# Design review: a nanobody against YeaZ

The target is the tRNA threonylcarbamoyl adenosine modification protein YeaZ from Tepidiphilus.

Target sequence: MDLLAIETSGEIASVALQRGDTVWERRLQGYARHAEHVLPAVQAVLEEAGLAVGQLSAIAFGAGPGAFTGLRLACAVAQGLAMPWSLPLVPVGSLEALAAQAGEGTVLALADARMGQCYHAWFRCCGGRIEALAAAGVDAPEALFPPAGVGPWHVIGQGMEPLWPRLPEAIRAGAVEIVLDATVQSRDLLPLARRMLAEGRALPPWEVAPYYVRDKVALTAEEQAALRQRRVQAS

Starting nanobody, numbered sequentially: QVQLQESGGGLVQAGGSLRLSCAASGNVRTINQMGWYRQAPGKEREFVAGIAGDDTGYADSVKGRFTISRDNAKNTVYLQMNSLKPEDTAVYYCAAIAVNGFDDYWGQGTQVTVSS

All structures and outcomes here are computed predictions, not measurements.

## 1. Position 57

With glycine 57 to aspartate, the nanobody is predicted to bind better than the starting design. This CDR2 glycine only grazes target Phe68. Aspartate rests against Phe68 and forms a salt bridge with target Arg72, so added contact and complementary charge probably explain the gain. This variant becomes the parent, the base for further changes.

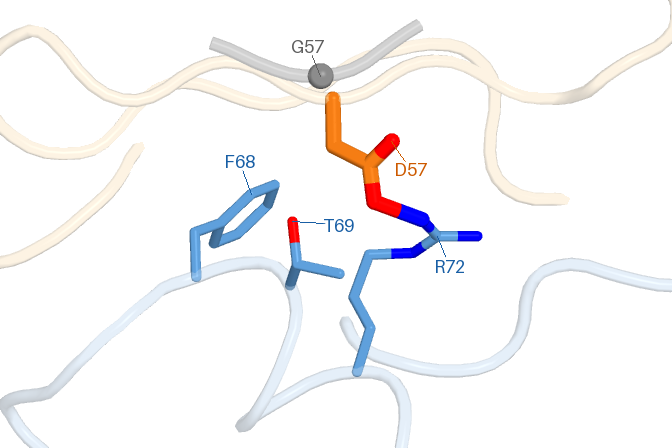
Glycine 57 to aspartate beside target Phe68, Thr69 and Arg72, with the old residue gray, the new orange and the target blue. Dashes in these pictures mark polar contacts in a single prediction; some don't hold up in repeat predictions, and the text doesn't count them.

## 2. Positions 50 and 55

Changing glycine 50 to histidine and aspartate 55 to serine shifts predicted binding very unfavorably. In the parent, binder Gly50 skims target Phe68, while Asp55 hydrogen-bonds to that residue's backbone. The variant cannot be placed reliably, so crowding by histidine and loss of that bond remain conjectures. Neither change is kept.

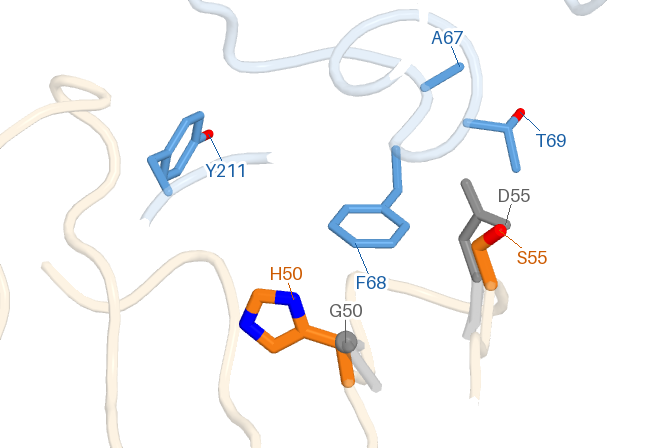
Glycine 50 to histidine and aspartate 55 to serine, near target Phe68 and Thr69.

## 3. Positions 102 and 104

Predicted affinity for phenylalanine 102 to tyrosine with aspartate 104 to serine is greatly improved. In CDR3, Phe102 lies against target Pro91. Tyrosine instead meets target Val92, Gly93 and Met196, hydrogen-bonding to Glu96 and the Gly93 backbone. Binder residue 104 stays peripheral, and Val99 loses contact with target Pro65. The added tyrosine hydroxyl offers a plausible explanation, though neither change is tested alone. Both enter the parent.

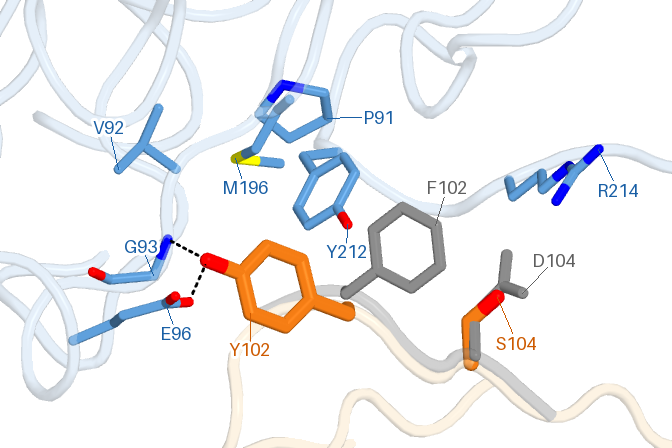
Phenylalanine 102 to tyrosine and aspartate 104 to serine, with target Pro91, Gly93, Glu96 and Arg214.

## 4. Positions 30 and 104

After threonine 30 to phenylalanine and serine 104 to alanine, the binder is expected to show a large loss in affinity. Light contact with target residues 135–137 gives way to a ring against Ala135, and binder Ala104 finds no stable partner. The nanobody shifts, its framework Tyr37 moving from target Val213 to Pro210. Either change could be responsible, and the parent stands.

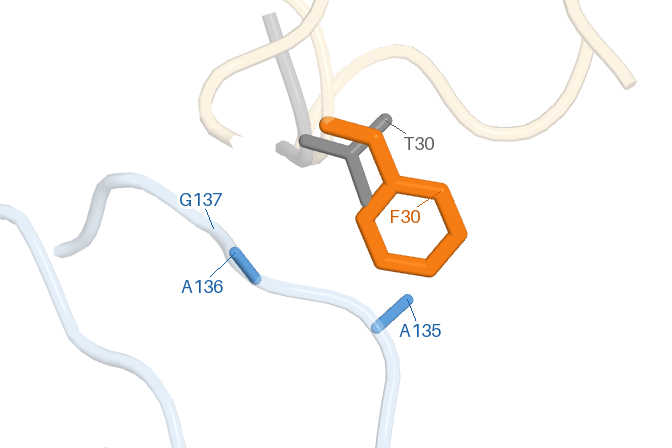
Threonine 30 to phenylalanine beside target Ala135, Ala136 and Gly137.

## 5. Positions 29 and 102

With arginine 29 to serine and tyrosine 102 to phenylalanine, the modelled nanobody binds far less avidly. Serine keeps the backbone hydrogen bond to target Val138 but loses the salt bridge to Asp139. Phenylalanine returns to target Pro91, giving up the bonds to Gly93 and Glu96, and the pose moves. This fits a role for the hydroxyl without isolating it. Both changes are dropped.

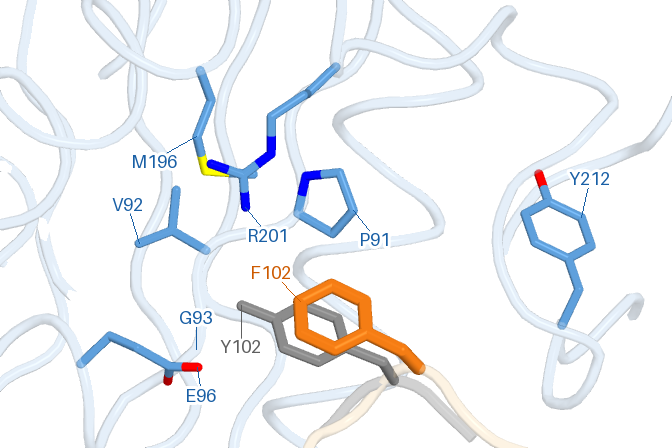
Tyrosine 102 to phenylalanine among target Pro91, Gly93, Glu96 and Met196.

## 6. Positions 32 and 100

The variant combining asparagine 32 to isoleucine and asparagine 100 to serine is predicted to bind much worse. Isoleucine touches target Pro65 and Tyr119 but cannot reproduce asparagine's hydrogen bond to Tyr119. Binder residue 100 remains marginal, while Tyr102 loses target Val92 and Met196 and gains Ala63. The new nonpolar contacts apparently fail to offset these losses. The parent is retained.

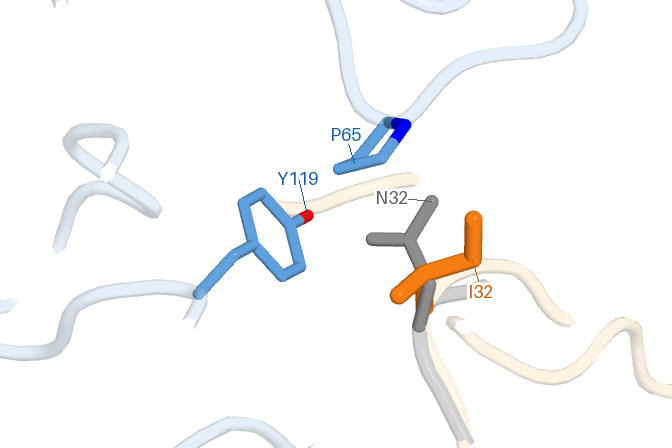
Asparagine 32 to isoleucine beside target Pro65 and Tyr119.

## 7. Positions 100 and 104

Placed in the parent, asparagine 100 to tryptophan and serine 104 to tryptophan sharply weaken computed binding. The original residues only brush the target, near Ala136 and Val213 respectively. These edges may lack room for large rings, but there is no trustworthy pose to confirm that. Neither change goes forward.

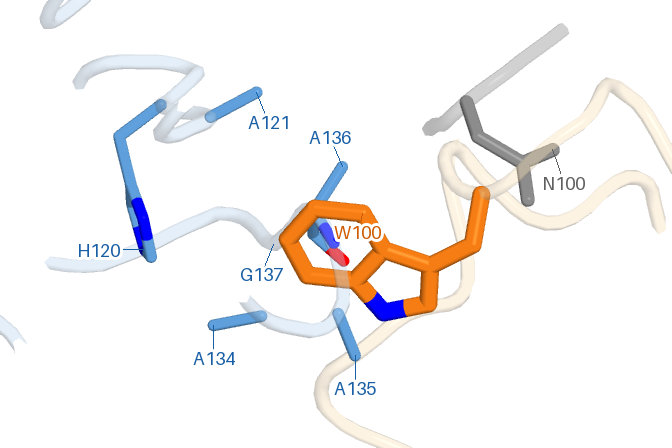
Asparagine 100 to tryptophan, overlaid on the parent's pose near target His120, Ala121 and Ala136.

## 8. Positions 54 and 100

For aspartate 54 to methionine with asparagine 100 to valine, predicted affinity is severely compromised. Methionine preserves contact with target Met115 but forfeits a salt bridge to Arg114, while valine settles against target Phe123 and Ala136. The binder repositions, gaining some contacts but separating its Val99 from target Val138 and its Tyr102 from target Val92. That rearrangement may contribute to the loss. The parent stays.

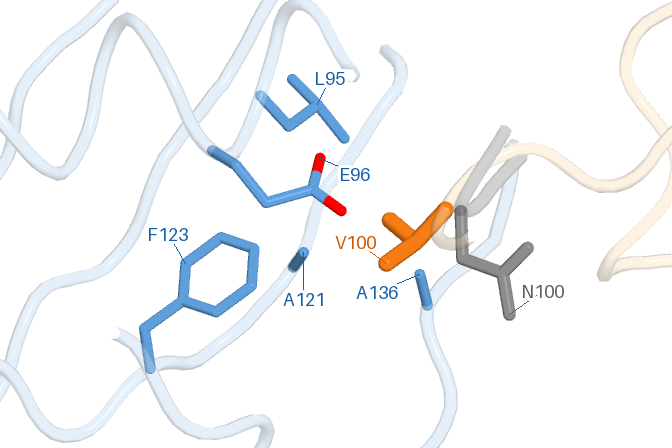
Asparagine 100 to valine near target Glu96, Phe123 and Ala136.

## 9. Positions 32 and 55

After asparagine 32 to threonine and aspartate 55 to phenylalanine, expected affinity falls far below the parent's. Both original residues make hydrogen bonds, binder Asn32 to target Tyr119 and binder Asp55 to the target's Phe68 backbone. Disrupting them is a reasonable but unconfirmed cause, since the variant's placement is uncertain. Both changes are discarded.

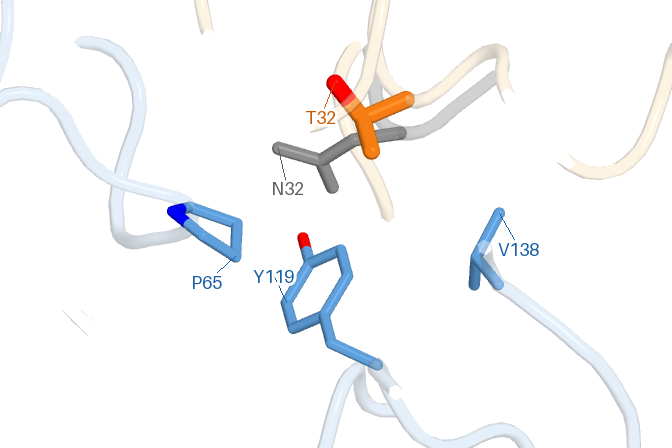
Asparagine 32 to threonine with target Pro65, Tyr119 and Val138.

## 10. Positions 58 and 99

With tyrosine 58 to isoleucine and valine 99 to phenylalanine, the nanobody is predicted to bind much less avidly. Binder residue 58 loses a faint contact with target Arg72. Phenylalanine keeps valine's target partners, Tyr119 and residues 136–138, and adds Pro65. However, the pose shifts and CDR1 loses its hydrogen bonds to target Val138 and Tyr119, suggesting that the ring displaces this loop. The parent is unchanged.

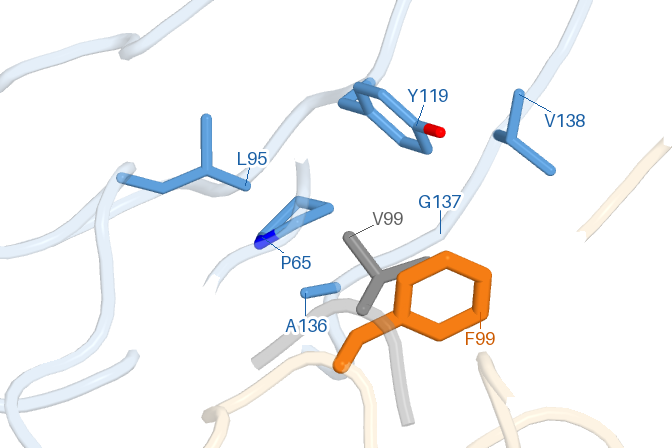
Valine 99 to phenylalanine among target Pro65, Tyr119 and Val138.

## 11. Positions 29 and 104

The variant with arginine 29 to serine and serine 104 to aspartate is computed to bind far worse. It removes the charge that pairs with target Asp139 and restores the starting acid at binder position 104. No dependable pose emerges, so contacts cannot apportion the loss. Neither change is adopted.

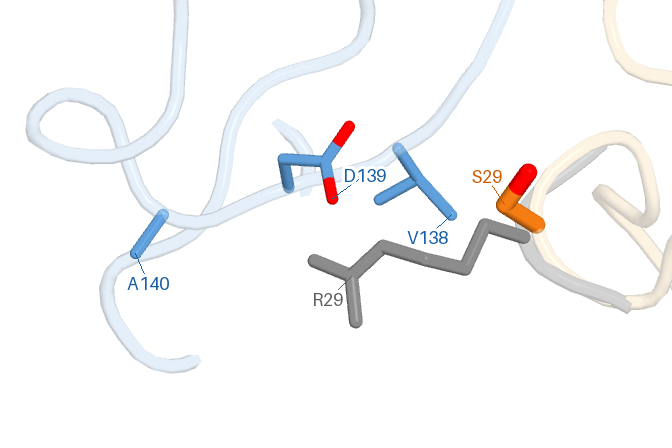
Arginine 29 to serine, overlaid on the parent's pose beside target Val138 and Asp139.

## 12. Position 99

Valine 99 to tryptophan, made alone, shifts predicted binding strongly for the worse. Valine nestles against target Tyr119, Ala136, Gly137 and Val138. The variant has no reliable pose, but this single change ties the loss to position 99, where an indole is probably too large. The parent keeps valine.

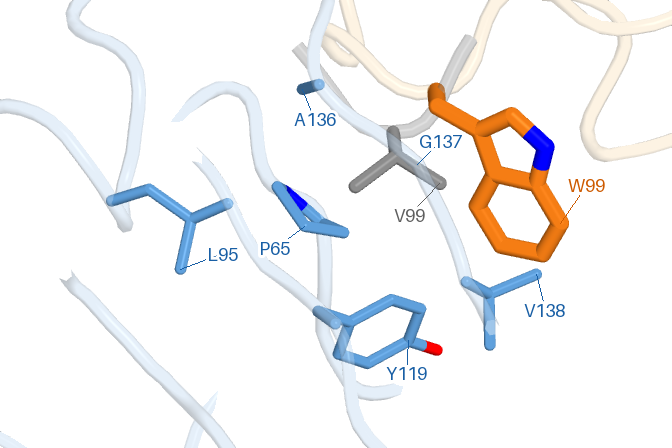
Valine 99 to tryptophan among target Pro65, Tyr119 and Val138.

## 13. Positions 29 and 53

Predicted affinity for arginine 29 to lysine with glycine 53 to phenylalanine is essentially unaltered. Lysine, also positive, preserves the salt bridge to target Asp139 and the backbone bond to Val138. Where glycine scarcely reaches target Met115, phenylalanine covers a patch including Ala113, Arg114 and Tyr119. The extra contact brings no evident net benefit, and the parent remains.

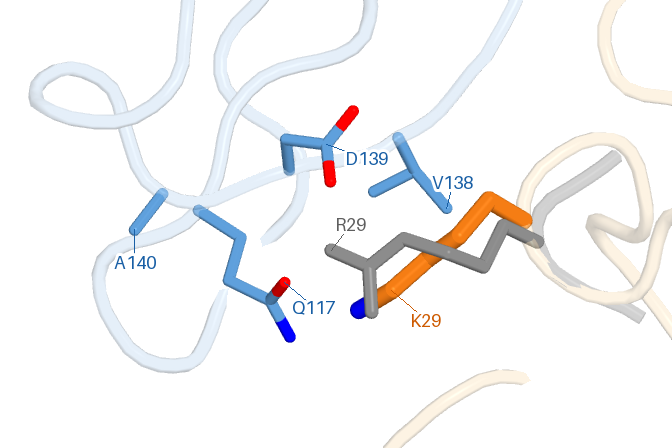
Arginine 29 to lysine near target Val138 and Asp139.

## 14. Positions 33 and 53

After glutamine 33 to glycine and glycine 53 to glutamate, the binder is expected to gain affinity over the parent. Gly33 gives up glutamine's contact with target Phe68. Glutamate lies along target Gly66, Ala67, Ala113 and Arg114 and hydrogen-bonds to Tyr119. Binder Asn32 gains a bond to the target's Gly66 backbone, while binder Asp54 loses its salt bridge to Arg114. The new hydrogen bonds may outweigh the losses, though credit belongs to the pair of changes. This variant becomes the parent.

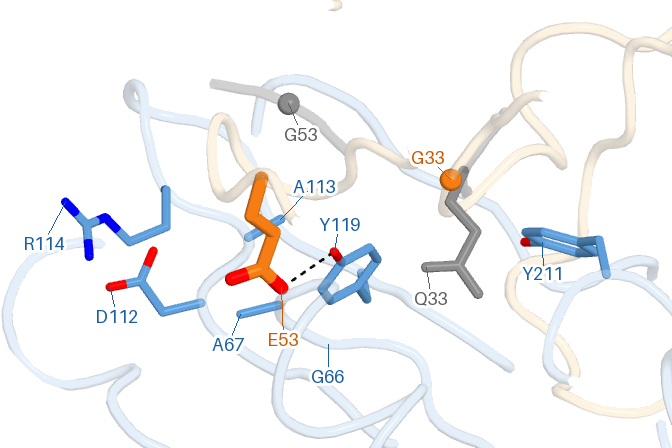
Glutamine 33 to glycine and glycine 53 to glutamate, with target Gly66, Arg114, Tyr119 and Tyr211.

## 15. Positions 29 and 35

With arginine 29 to tryptophan and glycine 35 to alanine, the modelled nanobody binds about as before. Tryptophan retains the backbone bond to target Val138 without the Asp139 salt bridge. Alanine adds contact with target Tyr211, and binder Trp106 gains a hydrogen bond to the target's Arg214 backbone. Either the bridge is dispensable or these gains compensate. The parent stands.

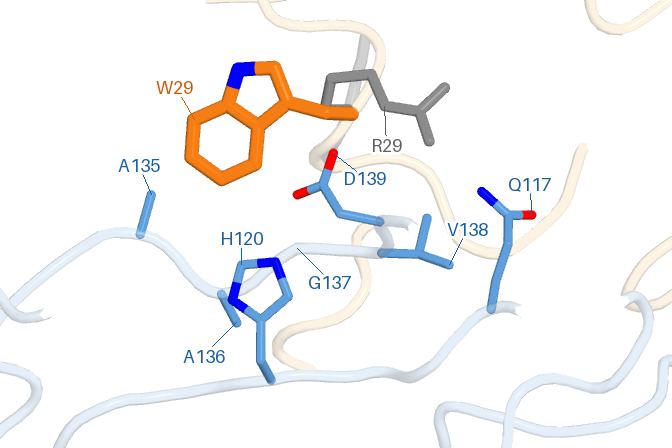
Arginine 29 to tryptophan near target Gln117, Val138 and Asp139.

## 16. Positions 33 and 99

The variant carrying glycine 33 to valine and valine 99 to tyrosine is predicted to bind much worse. Val33 reaches target Phe68, and Tyr99 keeps valine's partners. Yet CDR1 loses its hydrogen bonds to target Val138, Gly66 and Tyr119, echoing variant 10 and again suggesting excess bulk at position 99. Neither change is kept.

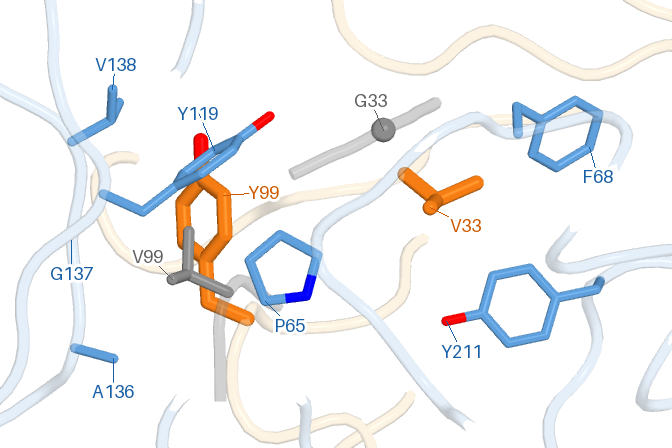
Glycine 33 to valine and valine 99 to tyrosine, with target Phe68, Tyr119 and Val138.

## What the target wants

Variant 14 ranks best overall, with a confidently modelled interface and far better predicted binding than the start. It carries Gly33, Glu53, Asp57, Tyr102 and Ser104.

Final sequence: QVQLQESGGGLVQAGGSLRLSCAASGNVRTINGMGWYRQAPGKEREFVAGIAEDDTDYADSVKGRFTISRDNAKNTVYLQMNSLKPEDTAVYYCAAIAVNGYDSYWGQGTQVTVSS

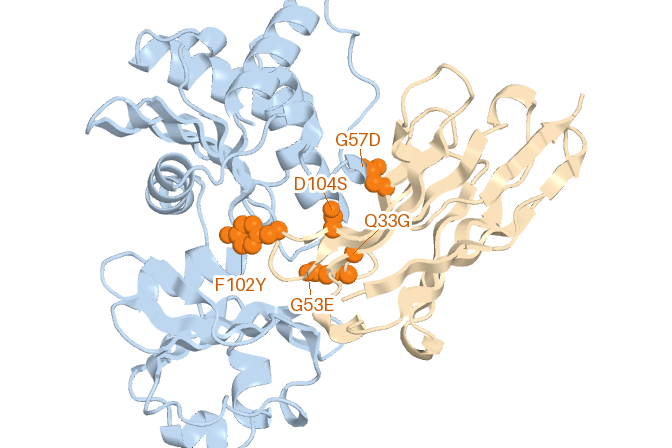
The final complex, with the target pale blue, the binder pale orange and side chains that differ from the start as orange spheres.

In CDR3, the predictions favor compact, nonpolar valine at 99 and tyrosine at 102, which can hydrogen-bond to target Gly93 and Glu96. Tyrosine's advantage is seen only alongside Ser104.

In CDR2, they favor acidic side chains with defined partners: Asp57 for target Arg72, Asp55 for the target backbone at Phe68 and Thr69, and Glu53, introduced with Gly33, for target Tyr119. Only Asp57's benefit is isolated.

In CDR1, they favor polar Asn32 and an intact backbone bond from residue 29 to target Val138. The side chain at 29 seems more flexible: variants with lysine or tryptophan hold level, although those with serine fare badly. Binder Phe47 covers target Phe68 and Arg72, while binder Tyr37, Ile97 and Trp106 meet target residues 210–212, but alternatives at these positions are untested.

Above all, the predictions disfavor aromatic residues at 99. Paired changes also argue against trading the hydrogen-bonding side chains at 32 and 55 for nonpolar ones, or putting large rings at peripheral positions 30, 100 and 104.